# Computed interface swaps in an antibody Fv against a Barstar family protein

The target was a Barstar family protein from Sphingomonadaceae, possibly one domain of a longer chain. The binder was an antibody Fv, with a heavy chain (HC) and a light chain (LC).

Target sequence: MRTIELDASNWRSFPDFYEALLAGLGAPDWHGRNLDALIDSMVYGGINTIERPFRIQVIGVATAGKDAVDELRNAIVALVEEGAECVISGDCASIEIGPAGKAD

Starting Fv, HC then LC: VH: EVQLVESGGGLVKPGGSLKLSCAASGFTVSKHFMSWVRQTPEKRLEWVAMIKKHRGEKYYPDSVKGRFTISRDNAKNTLYLQMSSLRSEDTAMYYCARDNAHPPSEYWGQGTLVTVSS VL: DIQMTQSPASQSASLGESVTITCLASQTISRNLAWYQQKPGKSPQLLIYAASYLVDGVPSRFSGSGSGTKFSFKISSLQAEDFVSYYCQQYLSYPYTFGGGTKLEIK

The predicted pose of the binder on its target:
Amino acid sequence: MRTIELDASNWRSFPDFYEALLAGLGAPDWHGRNLDALIDSMVYGGINTIERPFRIQVIGVATAGKDAVDELRNAIVALVEEGAECVISGDCASIEIGPAGKAD
Amino acid sequence: EVQLVESGGGLVKPGGSLKLSCAASGFTVSKHFMSWVRQTPEKRLEWVAMIKKHRGEKYYPDSVKGRFTISRDNAKNTLYLQMSSLRSEDTAMYYCARDNAHPPSEYWGQGTLVTVSS
Amino acid sequence: DIQMTQSPASQSASLGESVTITCLASQTISRNLAWYQQKPGKSPQLLIYAASYLVDGVPSRFSGSGSGTKFSFKISSLQAEDFVSYYCQQYLSYPYTFGGGTKLEIK
């Protein structure tokens, strides 16, 4: 399983979250910076260089700006609803997107 | 080619109901975000409903919430807008559009006119 | 809801001139901004998405820029067919909202 590490320590606002995550996923420059676009590319695939299964490991969350952390939490909620395994605690977060079609 | 053809518009009295249809071809409706957007006589564009791909979660602005319902029929590859409790301010040209959340509305139909008048 | 303030509401210009249209968002929308053209009697047509990306087939005289709350749309070297209406739209969050529009008229 491919793991992408993101350093959140310098994130100030929600756009910083999207820029870091999308760069890590190898997203095209036109990728939407919104939760619906993230679900489309991360869960349904066919857009980013990185395809499921993969893991996103985020470090430095404790020093990130509140607005950026709030959007990370919003993304986690949305992805868990799509079957992702996610954890956020203290200074770290992880998002794991397993193989497609397993649960249904 | 991708095509969207709206129908079902017409004249209706305030408080009335109307169901709009959008026949789609060249793609599968359930695999895309689909929206209804209206244009008022003053030429303002207003997004009025969206249904997400796959699970089909639905979203509405407060101006129509509780009165309008977006739906789709996958067997007919058709999107619908059920409108009820219509008001004069609902008078508009109604467009259906295909959306993918990256660009929001790349393909539009020609529109169907709804006139709410006493 | 995110309000989009588009200006000007109308603009007169001559062939070959350049014009700039502005949209202001009431809160940051990152780059979740689209520009549409609407010819009389037709539905809107997407020209630009992600603030600055041209749809295939859109002439290079059209451009967009901005991020956050302030966005600009520019037409360089105006052609006769460009004297129509233009709208911005945010697509960060529901409800998606449009600017009030700009009608471009030939002098």

Everything said here about binding comes from modelled structures and computed rankings, not from laboratory measurement. Residues are numbered sequentially along each chain, not by an antibody scheme.

## The site and the starting contacts

The modelled site combined helical target residues (F14, P15, Y18, E19, D36, A37, D40, Y44, E81, E82) with a loop running from D29 to N34, plus I47. The heavy chain faced most of the acids. HC K52 and HC K53 formed salt bridges with target D36 and D40, and HC R55 formed one with target E82. HC H102 sat among target W30, H31, A37 and I47, with hydrogen bonds to D40 and to the backbone of G32.

The light chain covered the other side. LC T28, S30 and L92 lay against target F14, LC N32 bonded around target R33 and N34, and LC Y49, A50 and Y53 surrounded target W30. LC R31 was close to target R33, a pairing of like charges.

Each step below was compared with the incumbent, the top-ranked design at that point.

## The heavy chain against the acidic helix

Step 1 was HC H54F, in CDR-H2. The histidine rested against target Y44. The variant scored level with the incumbent, which stayed unchanged. F54 kept the contact with Y44, probably because one aromatic ring can stand in for another beside a tyrosine.

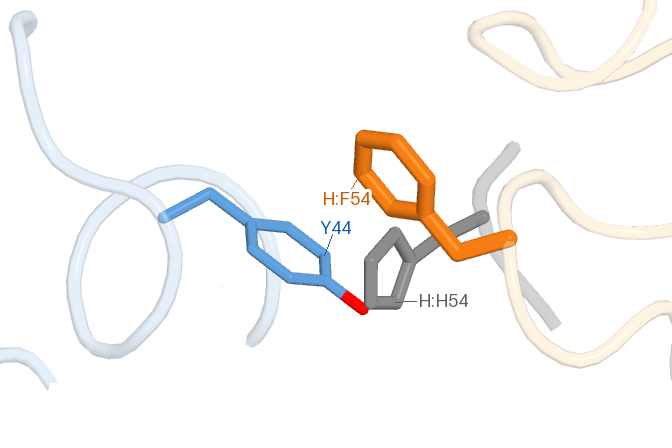
Close-up of HC H54F, with the old side chain in gray, the new one in orange and the target's Y44 in blue. These views use one predicted model apiece and draw its polar contacts as dashes; a bond that most other predictions lack is treated as absent in the text.

Step 2 was HC A101L, in CDR-H3. A101 made a backbone hydrogen bond to target N34 and touched D36 and A37. This swap also ranked about even, and the incumbent was kept. L101 lay against D36 and D40, while the bond to N34 was no longer seen. The larger apolar side chain may have offset that loss with added contact.

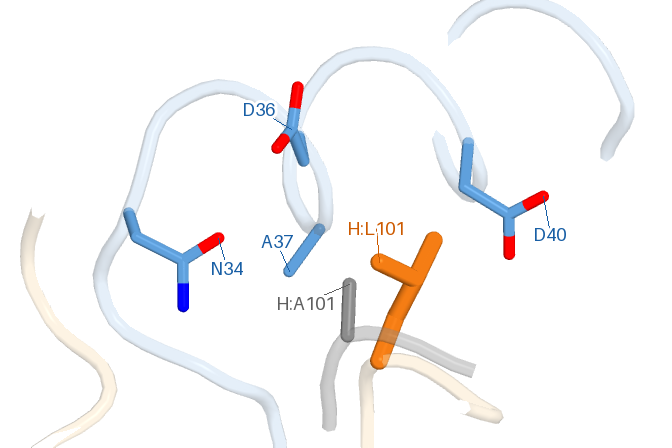
Close-up of HC A101L with target residues N34, D36, A37 and D40.

Step 3 was HC K53S, in CDR-H2. The lysine held a salt bridge with target D40 and lay along Y44. The variant scored far below the incumbent and was set aside. The model could not place S53 reliably, so no new contacts can be described. Serine is short and uncharged, so it probably could not replace the lysine's pairing with D40.

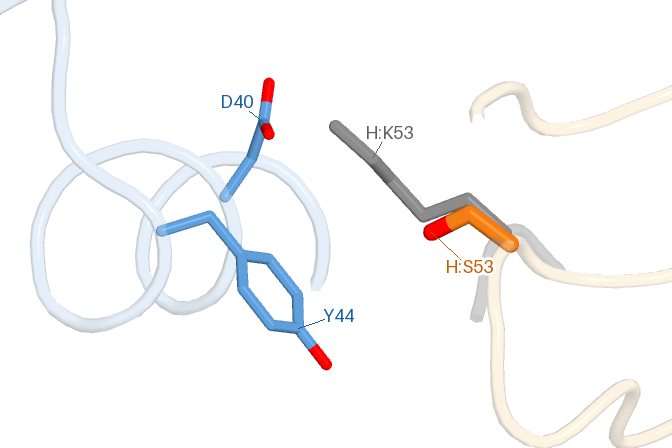
Close-up of HC K53S, the variant laid onto the earlier design's pose, with target residues D40 and Y44.

## CDR-L1 beside R33, with CDR-H2 at E81 and E82

Step 4 was LC N32Q. The asparagine side chain hydrogen-bonded to the backbone of target R33 and to N34, and it also lay against R33. The swap was predicted to bind much more weakly, and the incumbent held. Q32 had no dependable placement. Glutamine carries the same amide on a longer side chain, which suggests that length matters here as well as polarity.

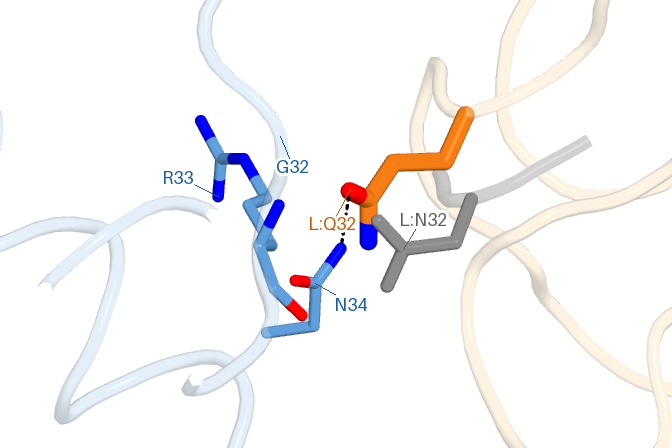
Close-up of LC N32Q with target residues G32, R33 and N34.

Step 5 joined two swaps, HC R55H and LC S30T. R55 bonded to the backbone of target E81 and formed a salt bridge with E82, while S30 touched F14 and P15. The pair scored below the incumbent and was dropped. Neither new residue was placed with confidence. Histidine is a weaker partner for an acid than arginine, which may have contributed, but the two effects cannot be separated.

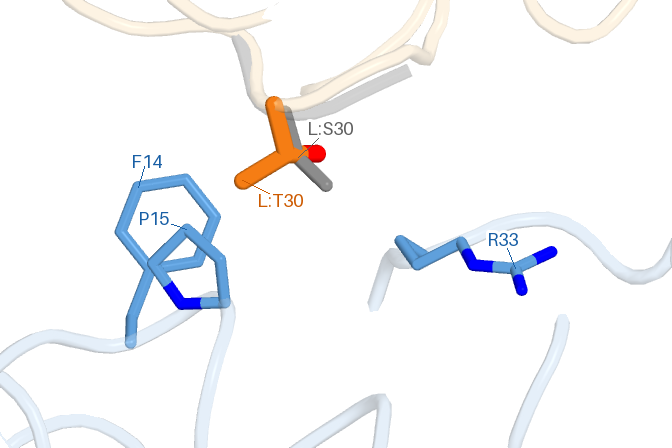
Close-up of LC S30T, the variant laid onto the earlier design's pose, with target residues F14, P15 and R33.

Step 6 was LC S30D, at the same serine beside target F14 and P15. It was predicted to bind far more tightly and became the incumbent, so D30 was carried forward. The aspartate kept both contacts and added a salt bridge with target R33. The likely reason is the new negative charge opposite the arginine.

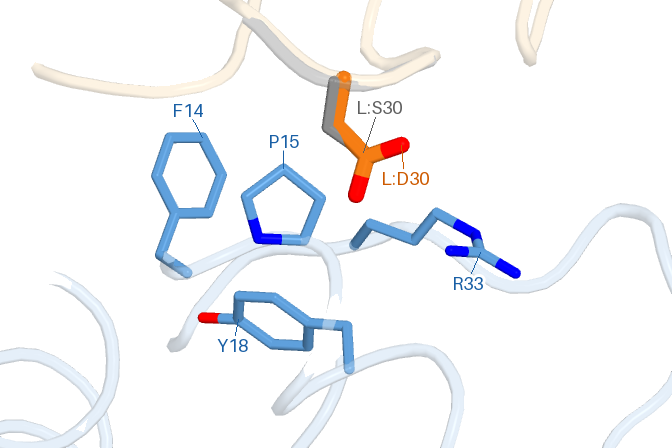
Close-up of LC S30D with target residues F14, P15, Y18 and R33.

## Light-chain loops around N34, F14 and W30

Step 7 was LC Y91S, in CDR-L3, where the tyrosine only grazed target N34. The variant scored below the incumbent and was not kept. This happened even though S91 gained a backbone hydrogen bond to N34 and LC L92 moved into contact with the same residue. The added contacts do not explain the drop; loss of the large aromatic side chain may.

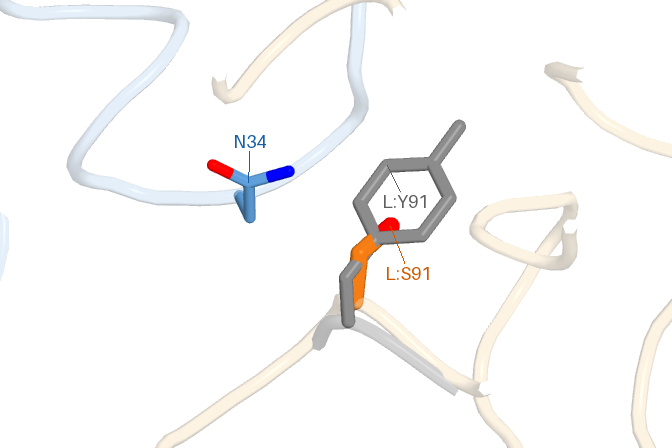
Close-up of LC Y91S with target residue N34.

Step 8 was LC T28F, in CDR-L1. The threonine touched target F14. The swap was predicted to bind more weakly, leaving the incumbent in place. F28 reached both F14 and P15, and LC Y91 and L92 gained contacts with N34, but HC A101 lost its backbone bond to N34. The bulkier ring may have disturbed its surroundings more than its extra contact was worth.

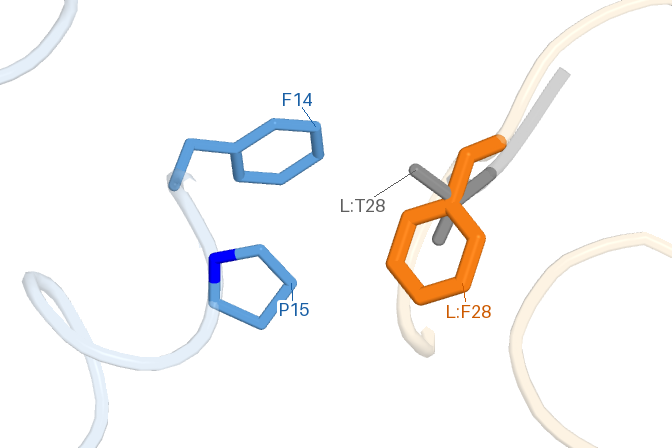
Close-up of LC T28F with target residues F14 and P15.

Step 9 was LC A50K, in CDR-L2, where the small alanine sat against target W30. The variant fell far below the incumbent and was rejected. K50 could not be positioned with any certainty. A long, charged side chain is probably a poor replacement for a small apolar one against tryptophan.

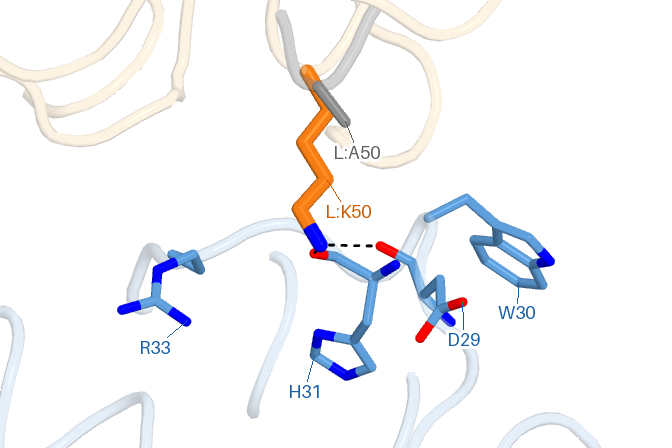
Close-up of LC A50K with target residues D29, W30, H31 and R33.

Step 10 was LC Y53F, also in CDR-L2. In the incumbent, Y53 lay against target D29 and W30, without the hydrogen bond to D29 seen in the starting design. The swap scored above the incumbent and replaced it, so F53 joined D30. F53 kept the same two contacts. A hydroxyl with no bonding partner is probably better left out beside a tryptophan.

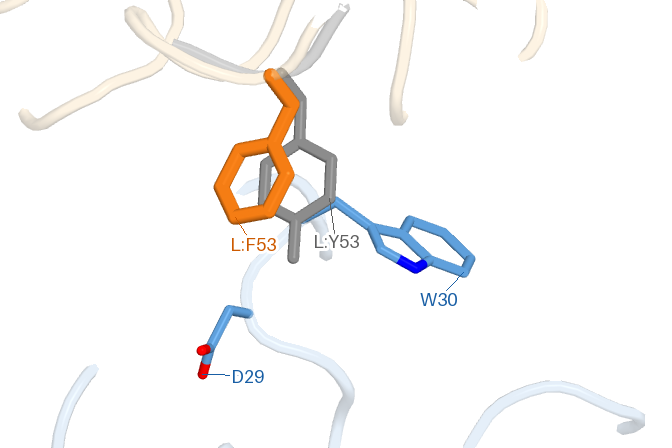
Close-up of LC Y53F with target residues D29 and W30.

## CDR-L1 again, and the heavy chain at D36

Step 11 was LC D30Y. The aspartate touched target F14, P15 and R33 and held the salt bridge with R33. The variant was predicted to bind far more weakly, and D30 stayed. No trustworthy position emerged for Y30. Tyrosine lacks the negative charge that paired with R33, which probably accounts for much of the loss.

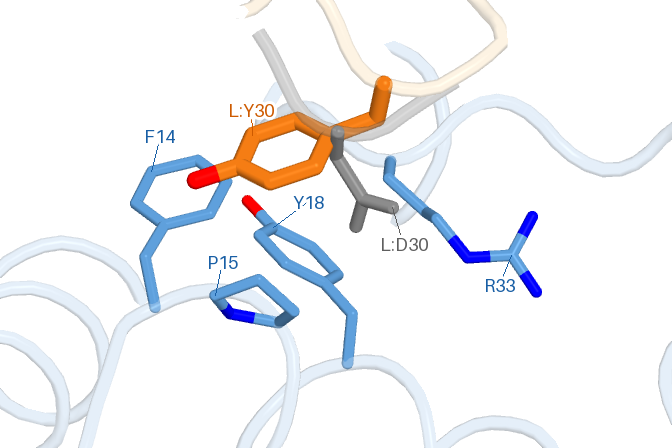
Close-up of LC D30Y with target residues F14, P15, Y18 and R33.

Step 12 combined HC K52D and LC N32D. K52 formed a salt bridge with target D36, and N32 made its usual bonds around R33 and N34. Together they scored far below the incumbent, which was retained. Neither aspartate was modelled reliably. K52D places an acid where a lysine had faced an acid, so repulsion is a plausible factor, but the pair does not show how the loss was divided.

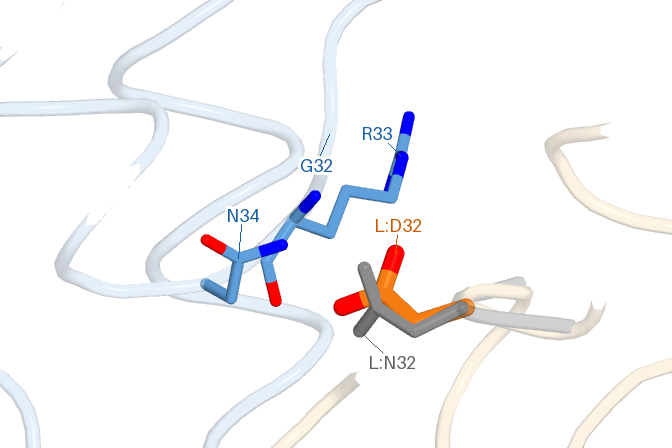
Close-up of LC N32D, the variant laid onto the earlier design's pose, with target residues G32, R33 and N34.

Step 13 was HC F33Y, in CDR-H1, where the phenylalanine lay against target D36. The result was a tie, and F33 remained. Y33 kept the contact with D36 and made no additional one. The added hydroxyl apparently neither helped nor hurt.

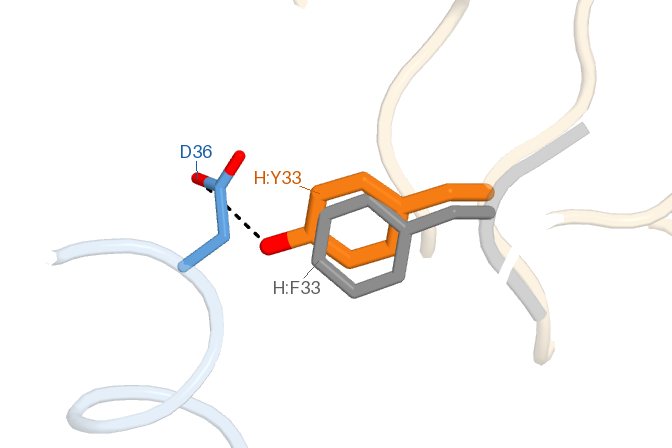
Close-up of HC F33Y with target residue D36.

Step 14 was LC N32Y, at the asparagine bonded to target N34 and the backbone of R33. It scored far below the incumbent and was discarded. The new side chain had no reliable position. Tyrosine is much larger and has no amide, so it probably could not reproduce the asparagine's compact bonding.

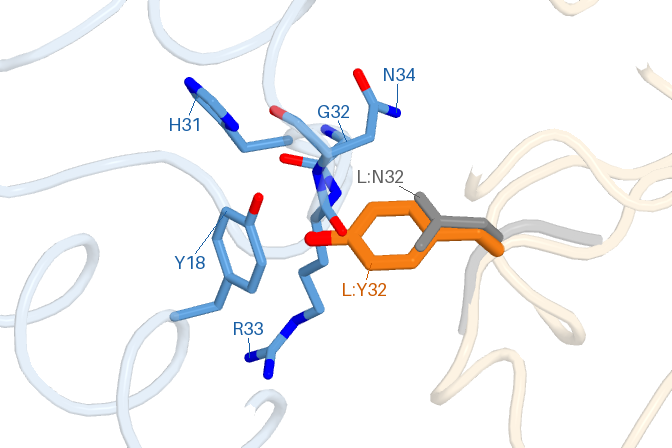
Close-up of LC N32Y, the variant laid onto the earlier design's pose, with target residues Y18, H31, G32, R33 and N34.

## Framework, CDR-L1 and the loops near D36

Step 15 was LC Y49F, at a framework tyrosine resting against target W30. The variant matched the incumbent, which was left as it was. F49 kept the contact with W30, while HC A101 lost its backbone bond to N34. The aromatic ring, present in both versions, probably supplies most of what this position offers.

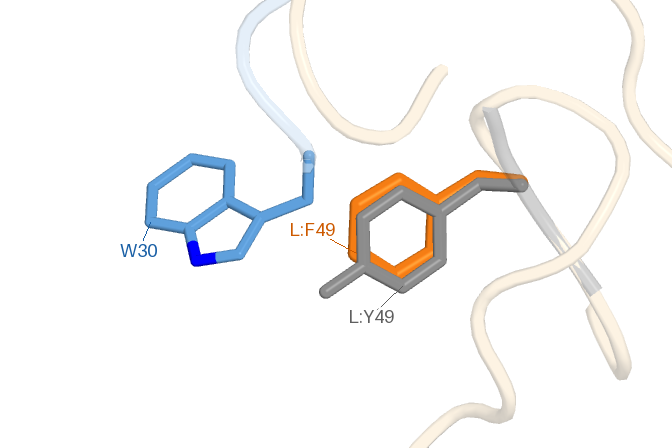
Close-up of LC Y49F with target residue W30.

Step 16 was LC N32R, again replacing the asparagine that bonded around target R33 and N34. Predicted binding was much weaker, and N32 stayed. R32 was not placed with confidence. Arginine is long and would bring a positive charge towards target R33, and either feature could be unfavorable.

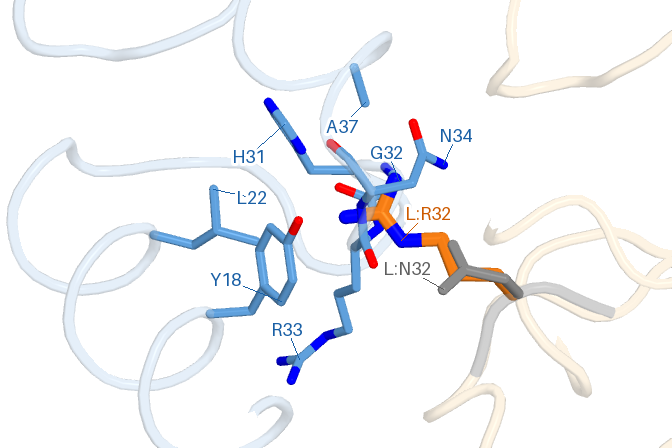
Close-up of LC N32R, the variant laid onto the earlier design's pose, with target residues Y18, L22, H31, G32, R33, N34 and A37.

Step 17 paired HC F33H with HC P103R. F33 lay against target D36, while P103, in CDR-H3, had no lasting contact with the target. The pair scored above the incumbent and took its place, so H33 and R103 were both carried forward. H33 made only marginal contact with D36, and R103 touched nothing on the target consistently. The contacts do not explain the gain, and neither swap can be credited alone.

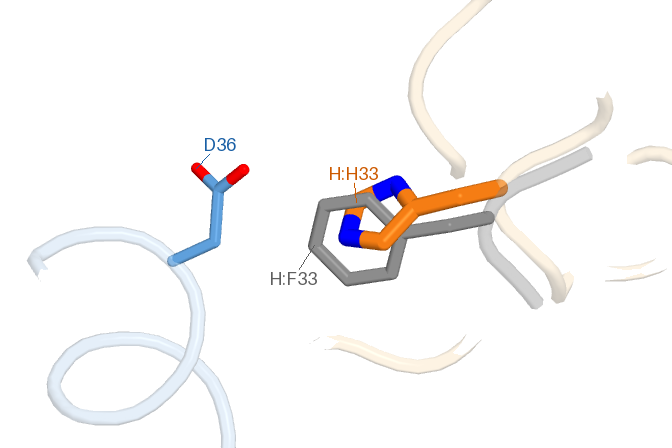
Close-up of HC F33H with target residue D36.

Step 18 was LC Y91L, at the CDR-L3 tyrosine that brushed target N34. It was predicted to bind more weakly, and Y91 was kept. L91 touched N34 just as lightly, and LC Y96 gained a hydrogen bond to D36. As with serine here, the missing aromatic ring is a possible cause.

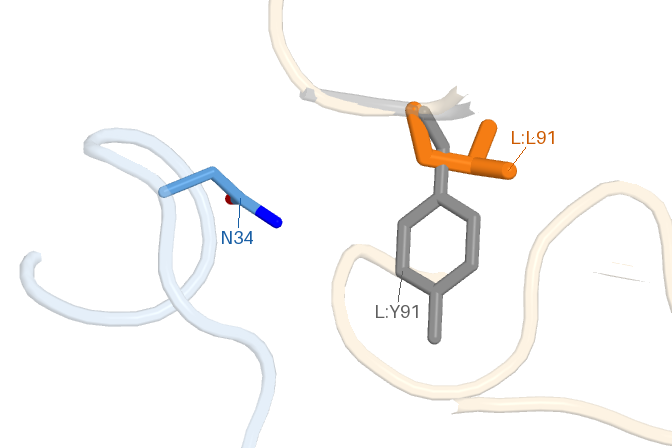
Close-up of LC Y91L with target residue N34.

## The resulting design

The highest-ranked design was the incumbent set at step 17. It carried HC F33H, HC P103R, LC S30D and LC Y53F, and it scored far above the starting Fv. Its modelled interface was confident. It retained the heavy chain's salt bridges to the target's acids and the D30 pairing with R33, and it showed LC R31 in a salt bridge with target E19.

Final Fv, HC then LC: VH: EVQLVESGGGLVKPGGSLKLSCAASGFTVSKHHMSWVRQTPEKRLEWVAMIKKHRGEKYYPDSVKGRFTISRDNAKNTLYLQMSSLRSEDTAMYYCARDNAHRPSEYWGQGTLVTVSS VL: DIQMTQSPASQSASLGESVTITCLASQTIDRNLAWYQQKPGKSPQLLIYAASFLVDGVPSRFSGSGSGTKFSFKISSLQAEDFVSYYCQQYLSYPYTFGGGTKLEIK

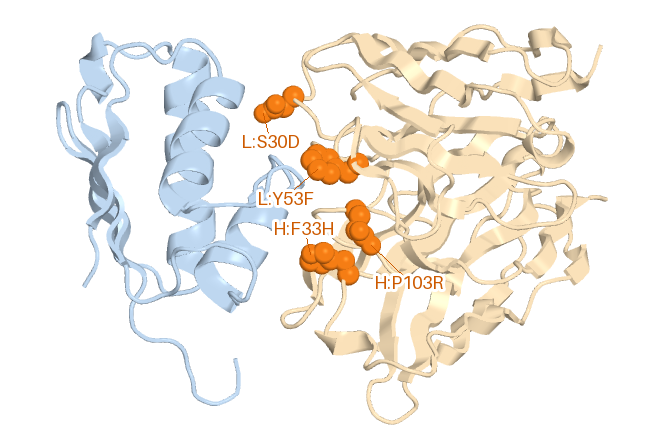
The whole final complex, with the target in pale blue, the binder in pale orange and the side chains that differ from the start as orange spheres.

## What this target wants from a binder

The predictions favored positive charge from CDR-H2 towards the target's acidic helix. HC K53, opposite D40, has the clearest support, since serine alone cost a great deal. HC K52 and R55 fit the same pattern, but their swaps were made only alongside others. HC 54 accepted either histidine or phenylalanine beside Y44, and HC 101 accepted alanine or leucine.

On the light chain, the predictions favored an acid at position 30, facing target R33: aspartate far outscored serine, and tyrosine then lost heavily to aspartate. They favored asparagine at position 32, where glutamine, tyrosine and arginine each scored far lower. Aspartate there was seen only together with HC K52D.

Around target W30, aromatic side chains suited LC 49 and 53, with phenylalanine preferred at 53 and level with tyrosine at 49. Small alanine was strongly preferred to lysine at LC 50. Threonine outscored phenylalanine at LC 28, and tyrosine outscored serine and leucine at LC 91.

The predictions therefore advise against removing the positive charge opposite D40, replacing LC N32 or putting a long charged side chain at LC 50. They also caution against counting contacts alone, because several variants gained contacts and still ranked lower. The benefit of HC F33H with P103R remains a property of the pair, with its cause unresolved.